# Reading a minibinder's interface with a TNFR-Cys domain

The target is a TNFR-Cys domain-containing protein from Euteleostomi: MDCSQTQYYLSGDCHPCLQCGPGQELSEDCGYGSGWSASCIPCSVKTYKEGWGYHNCKFCQSCKRINRHQKSLCTSKSNAICGECLPGFYSKTRMDGLQELECMPCGPSSTTEQQCSRKSQKSLAQD

The starting design is a 64-residue minibinder: GAAIYRILARKFPRAVSKLGNQLEGMTTNRMLHKLLRFYRKEYRETGDMKTLAIVEELEEMLAQ

Structure prediction before any mutation:
Amino acid sequence: MDCSQTQYYLSGDCHPCLQCGPGQELSEDCGYGSGWSASCIPCSVKTYKEGWGYHNCKFCQSCKRINRHQKSLCTSKSNAICGECLPGFYSKTRMDGLQELECMPCGPSSTTEQQCSRKSQKSLAQD
Amino acid sequence: GAAIYRILARKFPRAVSKLGNQLEGMTTNRMLHKLLRFYRKEYRETGDMKTLAIVEELEEMLAQ
């Protein structure tokens, strides 16, 4: 008997895997026949899960890594939210008009960016 | 029949190299779950940001 992606095998039959809610994930893989003993456990550190489902908790994004201010911290139930570029960085606009997620350091190729102007540099010095 | 395996081996060579025979005969979705588990463990152990990018790509592929 071949159990589905969301089923485990036990005592001759396929059974549905447990769905875990926000902030929880399965303790072991469940599906394709495996995982009869999987249970919901809290997301591990630096991971989150916003809704119900079979998926593992996702890794929290790092605002520092993409050179942005932190607007909200990652919790077990919600990802971090990043704000504006850190001082000394600017947000590139893509060809489709959308902003790049990662902010780039100011330098020779960014001399025309408002975020890299003398006023921006003065604000960095006061921080 | 091995076309999917070859695509995944090209895209995720470290994991396919180490998982090898475990991936053979699996459905695409099952192979992706095995790859995700491998790279999640590696990221937890190493903190390598290239590994995290792979984890996020696999999560996207599985999210449908």

The site on the target is mostly loop, including Gln5, Asp29 to Tyr32 and Asn56 to Phe59, with Glu25 on a strand and Arg65 in a helix. The binder faces it with helices 3 and 4. Every structure and outcome here is a prediction, with no experimental measurement behind it.

Each design adds one mutation to the running best, which at first is the starting design.

## Design 1: E59R

Is E59R likely to improve, impair or maintain binding?

Result: It is predicted to impair binding severely.

The binder's Glu59, on helix 4, only grazes the target's Lys58. With arginine, no reliable complex emerges. Placing a positive charge beside a lysine may be the problem.

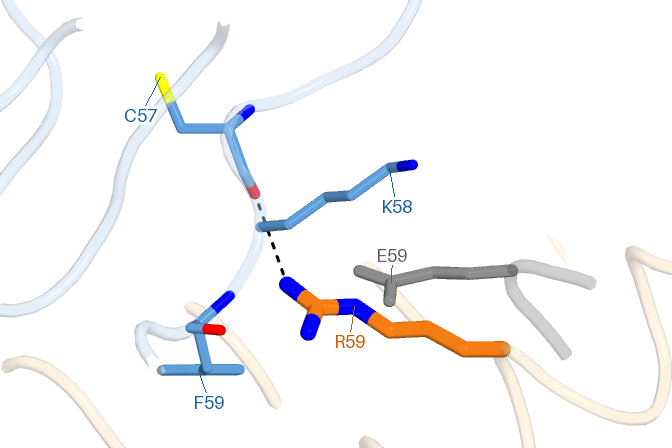
E59R near the target's Cys57, Lys58 and Phe59, with the old side chain gray, the new one orange and target residues blue. Each close-up shows one of several predicted models, with close polar atoms joined by dashes; the description keeps to bonds found in a majority of the models.

## Design 2: R30A

Does R30A make the binder stickier?

Result: No, it is predicted to be less sticky.

The binder's Arg30, on helix 3, lies against the target's Tyr32. Alanine leaves the binding mode uncertain, plausibly because a methyl group cannot cover the ring as arginine's long side chain can.

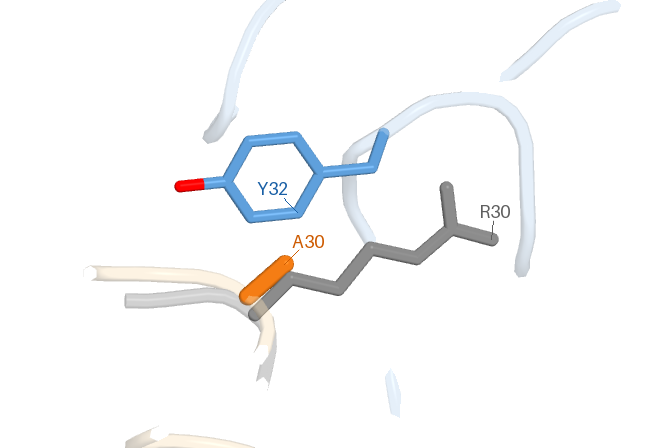
R30A beside the target's Tyr32.

## Design 3: N29H

What does N29H do to affinity?

Result: Predicted affinity stays about the same, and the mutation is not kept.

The binder's Asn29, on helix 3, hydrogen-bonds to the target's Gln5. Histidine instead rests against Gln5 and Tyr32, apparently an even trade of a polar bond for packing.

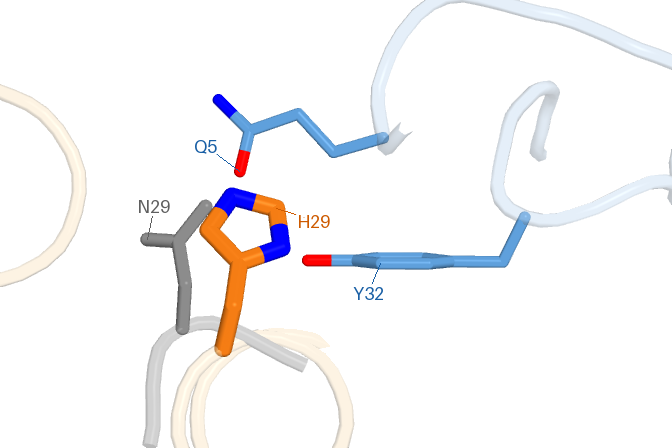
N29H with the target's Gln5 and Tyr32.

## Design 4: G47S

How does G47S compare with the running best?

Result: It is predicted to bind better, and becomes the running best.

Neither glycine nor serine at this binder loop position touches the target consistently, so contacts do not explain the gain. Serine might restrain the loop between helices 3 and 4.

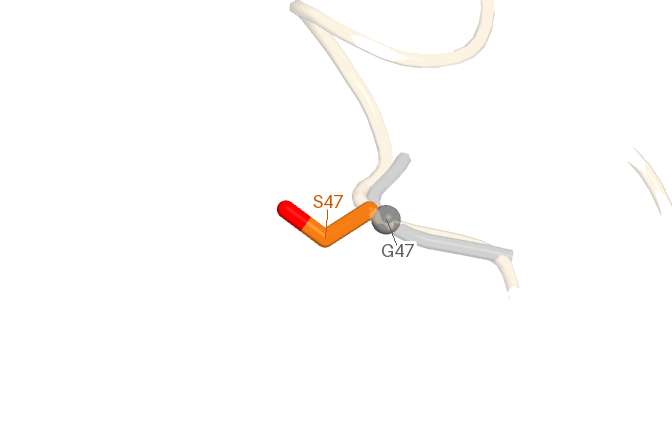
G47S, with no target residue close enough to draw.

## Design 5: E59D

If the running best acquires E59D, which way does binding move?

Result: Sharply downward, by prediction.

The binder's Glu59 now rests against the target's Lys58. Aspartate keeps the negative charge but is one carbon shorter, and the complex cannot be placed with confidence. Charge alone seems insufficient, so reach may matter too.

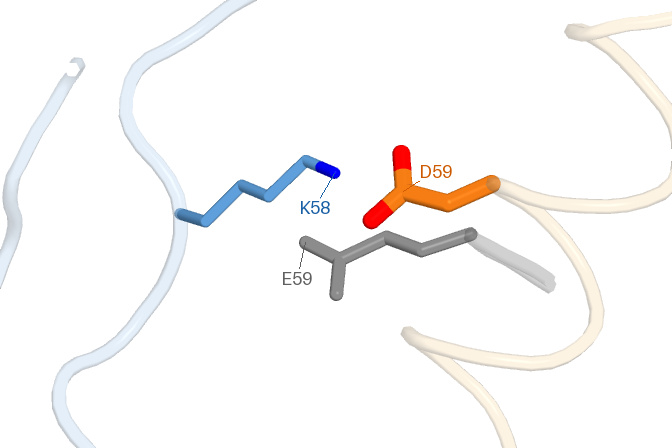
E59D beside the target's Lys58.

## Design 6: E59L

Does E59L improve binding?

Result: No, it makes predicted binding much worse.

Leucine could in principle pack along the target's Lys58 as glutamate does, yet it yields no dependable pose. A branched hydrocarbon appears a poor substitute for the acid.

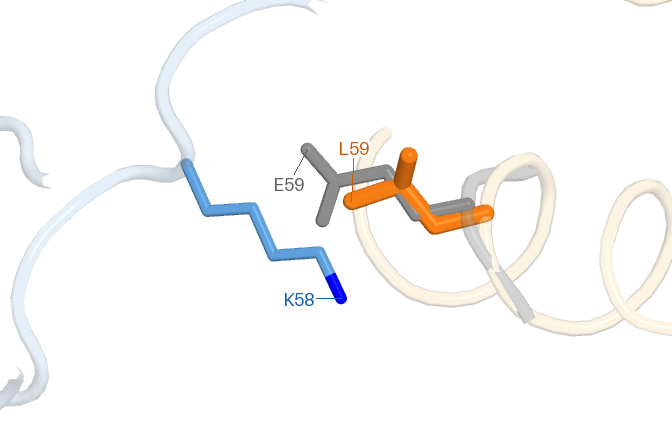
E59L overlaid on the earlier design's pose, with the target's Lys58.

## Design 7: R30V

Should we expect R30V to strengthen, weaken or preserve binding?

Result: Expect it to weaken binding greatly.

Like alanine, valine at binder position 30 gives no trustworthy complex. It probably falls short of the target's Tyr32, and its branching near the backbone also suits helices poorly.

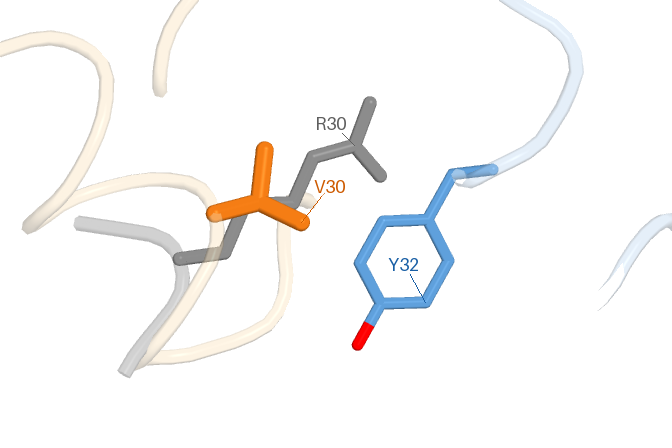
R30V next to the target's Tyr32.

## Design 8: Y43I

Is the binder stickier with Y43I?

Result: No, it is predicted to be far less sticky.

The binder's Tyr43, on helix 3, is among the side chains surrounding the target's Phe59. With isoleucine, the pose becomes uncertain. This suggests that the broad aromatic ring offers something hydrophobicity alone does not.

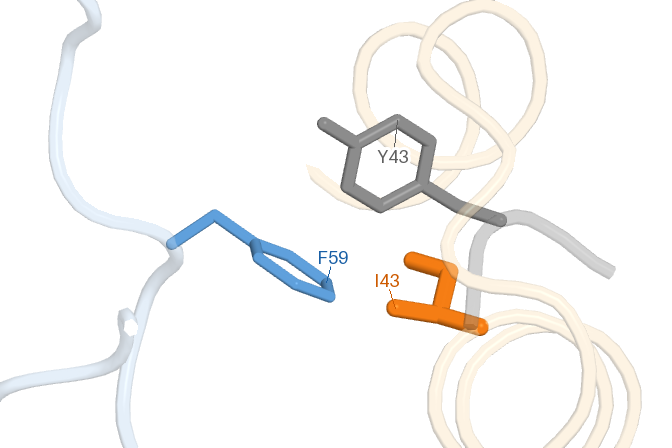
Y43I with the target's Phe59.

## Design 9: R40Y

What happens to affinity with R40Y?

Result: Predicted affinity falls steeply.

The binder's Arg40, on helix 3, forms a salt bridge with the target's Glu25, hydrogen-bonds to the Cys57 backbone, and lies against Asn56 and Phe59. Tyrosine gives no convincing complex. Its ring could pack, but cannot reproduce arginine's charged, hydrogen-bonding tip.

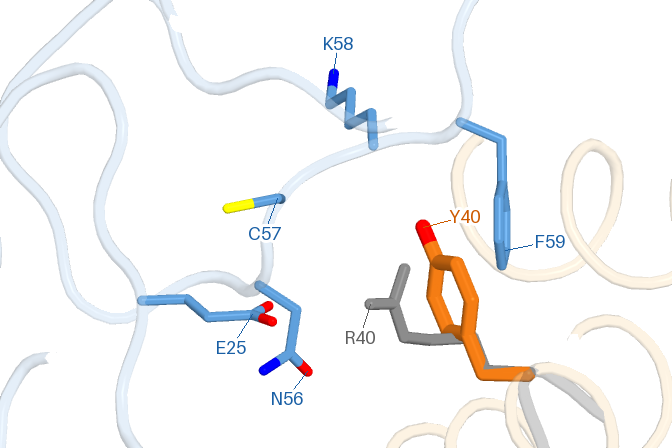
R40Y overlaid on the earlier design's pose, with the target's Glu25 and Asn56 to Phe59.

## Design 10: R37K

How does R37K measure up against the running best?

Result: It is predicted to outperform it, and is carried forward alongside G47S.

The binder's Arg37, on helix 3, touches the target's Asp29 and forms a salt bridge with it. Lysine does both too. A positive charge seems to suit this spot, though the contacts do not reveal why lysine is preferred.

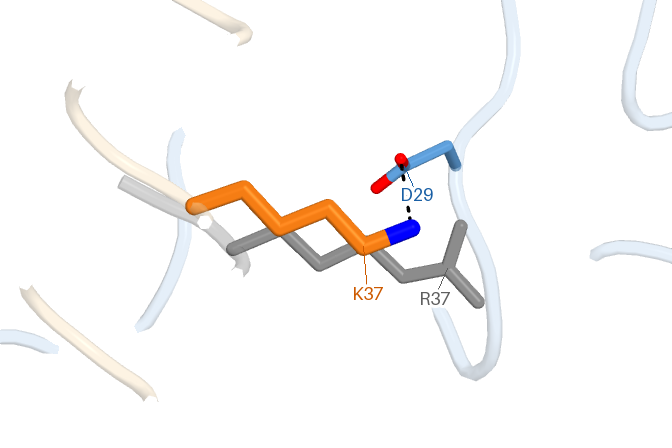
R37K beside the target's Asp29.

## Design 11: R44E

Suppose the running best gains R44E: where does binding go?

Result: Downward, according to the prediction.

At binder position 44, on helix 3, both arginine and glutamate lie against the target's Phe59. The difference appears a turn away, where the binder's Arg40 loses its salt bridge to the target's Glu25. The new acid may compete for Arg40.

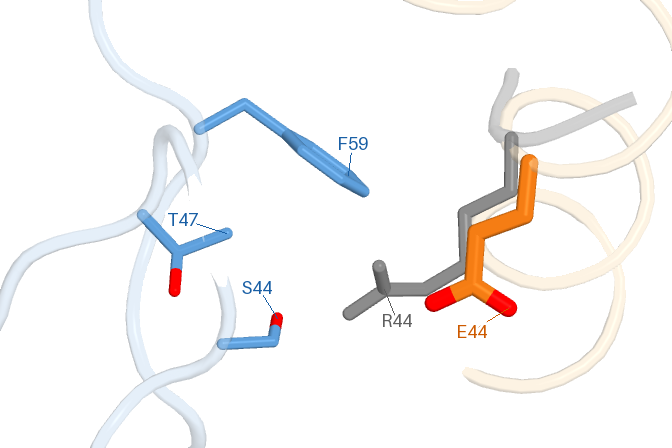
R44E with the target's Ser44, Thr47 and Phe59.

## Design 12: R40E

Does R40E help binding?

Result: No, predicted binding becomes far worse.

No credible pose remains. Glutamate would face the target's Glu25 with a like charge and cannot donate Arg40's hydrogen bond to the Cys57 backbone. Together with R40Y, this points to a need for arginine's tip.

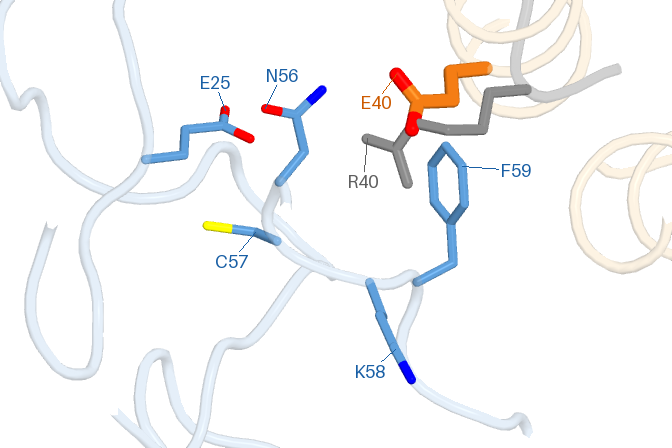
R40E with the target's Glu25 and Asn56 to Phe59.

## Design 13: H33R

Would you estimate that H33R improves, impairs or maintains binding?

Result: It improves predicted binding, and joins G47S and R37K in the running best.

The binder's His33, on helix 3, makes only glancing contact with the target's Gln5. Arginine hydrogen-bonds to the backbone of Gln5 and Cys30 and lies against Tyr32, while the binder's Asn29 gains a hydrogen bond to Tyr32. Loops often expose backbone carbonyls, which likely suits this long hydrogen-bond donor.

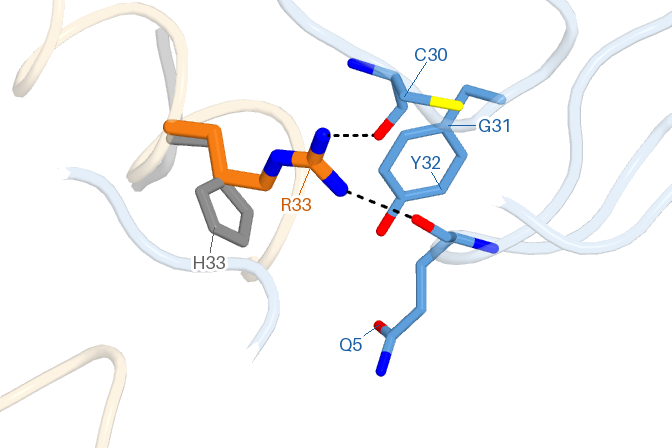
H33R with the target's Gln5, Cys30, Gly31 and Tyr32.

## Design 14: E59M

Does E59M give a stickier binder?

Result: No, the modelled binder is much less sticky.

Methionine is unbranched and roughly as long as glutamate, yet the pose is again unresolved. Taken together, the substitutions here suggest that both length and negative charge matter, although the modest contact with the target's Lys58 does not fully explain such sensitivity.

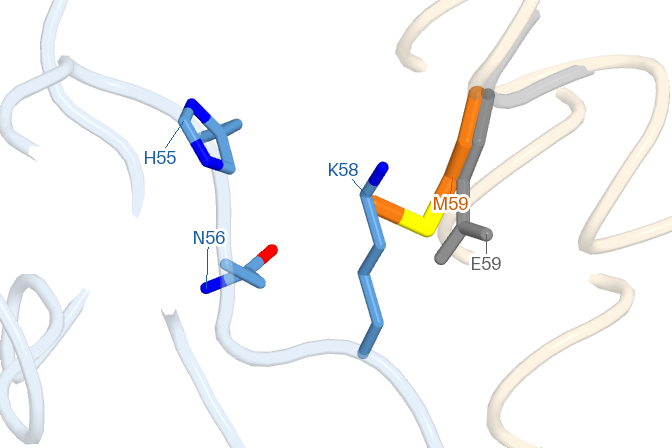
E59M overlaid on the earlier design's pose, with the target's His55, Asn56 and Lys58.

## Design 15: V55I

How does V55I affect affinity?

Result: It greatly reduces predicted affinity.

The binder's Val55, on helix 4, touches the target's Phe59, and so does isoleucine. Farther away, the binder's Asn29 switches its hydrogen bond from the target's Tyr32 to Gln5. The extra carbon may crowd Phe59 and shift the binder, but the contacts hardly account for so large a loss.

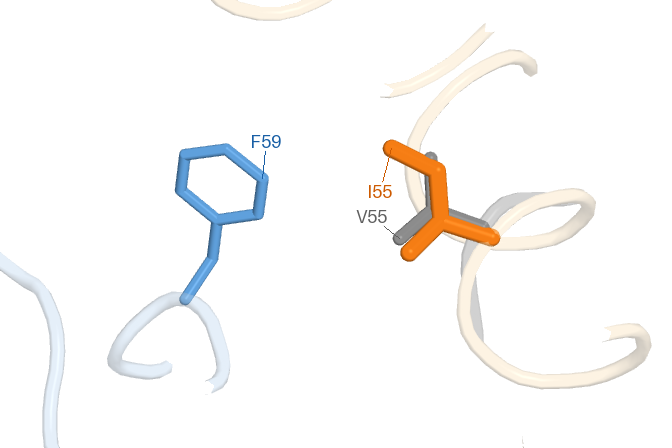
V55I beside the target's Phe59.

## Design 16: R33Y

How does R33Y fare against the running best?

Result: It is predicted to underperform it by a wide margin.

Tyrosine at binder position 33 touches and hydrogen-bonds to the target's Asp29. Gone are arginine's bonds to the Gln5 and Cys30 backbone, its packing against Tyr32, and the bond from the binder's Asn29 to Tyr32. The new contact appears to be poor compensation.

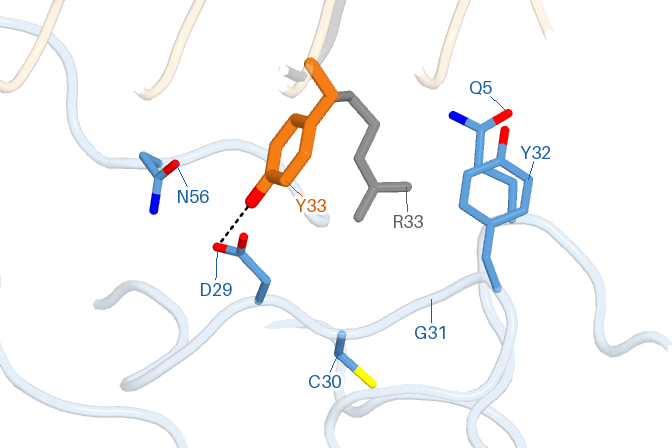
R33Y with the target's Gln5, Asp29 to Tyr32, and Asn56.

## Design 17: R30F

With R30F added to the running best, which direction does binding take?

Result: The prediction points downward.

Phenylalanine keeps Arg30's contact with the target's Tyr32, and the binder's Asn29 gains a hydrogen bond to Gln5. Unlike alanine and valine, it preserves a defined pose. Size seems useful here, but arginine may add something, perhaps a cation–π attraction to the tyrosine ring.

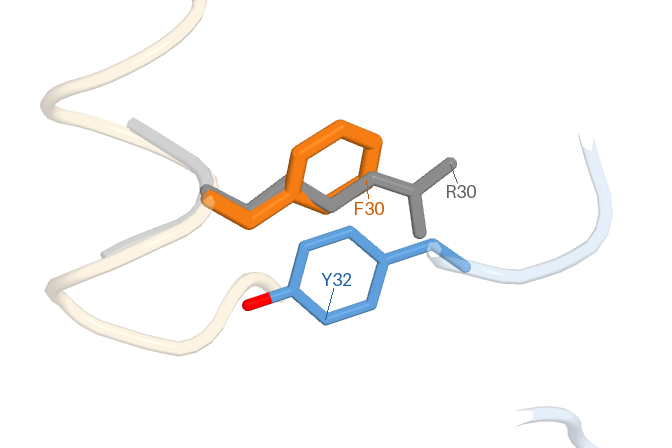
R30F alongside the target's Tyr32.

## What this target wants

The overall best is design 13, carrying H33R, R37K and G47S: GAAIYRILARKFPRAVSKLGNQLEGMTTNRMLRKLLKFYRKEYRETSDMKTLAIVEELEEMLAQ

It is predicted to bind far better than the starting design, with a confidently modelled interface.

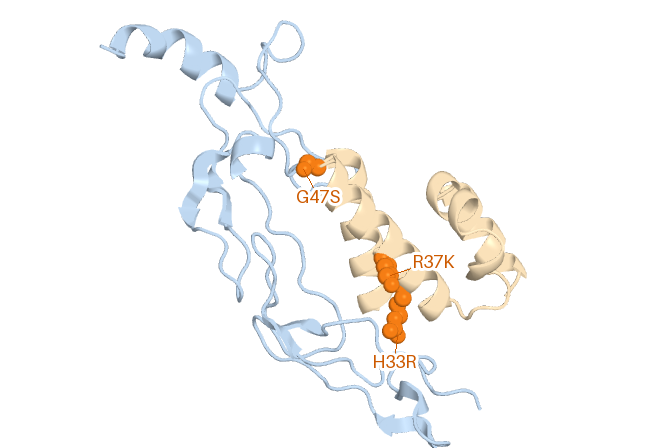
The final complex, with the target pale blue, the binder pale orange, and side chains that differ from the start as orange spheres.

The predictions favor long, positively charged side chains along binder helix 3. Arg30 covers the target's Tyr32, Arg33 reaches the backbone of Gln5 and Cys30, Lys37 pairs with Asp29, and Arg40 links Glu25 to the Cys57 backbone. The binder's Thr27 and Asn29 add hydrogen bonds to Tyr32, and histidine is tolerated at position 29 in the starting design.

They also favor a close fit around the target's Phe59, supplied by the binder's Arg40, Tyr43, Arg44, Leu52 and Val55. Beside this patch, the binder's Glu59 meets the target's Lys58 and is preferred to every replacement tried. In the final model, the target's Arg65 lies against the binder's Met49 and hydrogen-bonds to Tyr43 and the Ser47 backbone, although that last bond is not seen when serine first enters.

The changes the predictions disfavor are acids at binder positions 40 and 44, aromatic replacements for the arginines at 30, 33 and 40, small side chains at 30, and isoleucine at 43 or 55. Even conservative swaps deserve care, since V55I and E59D both bring large predicted losses.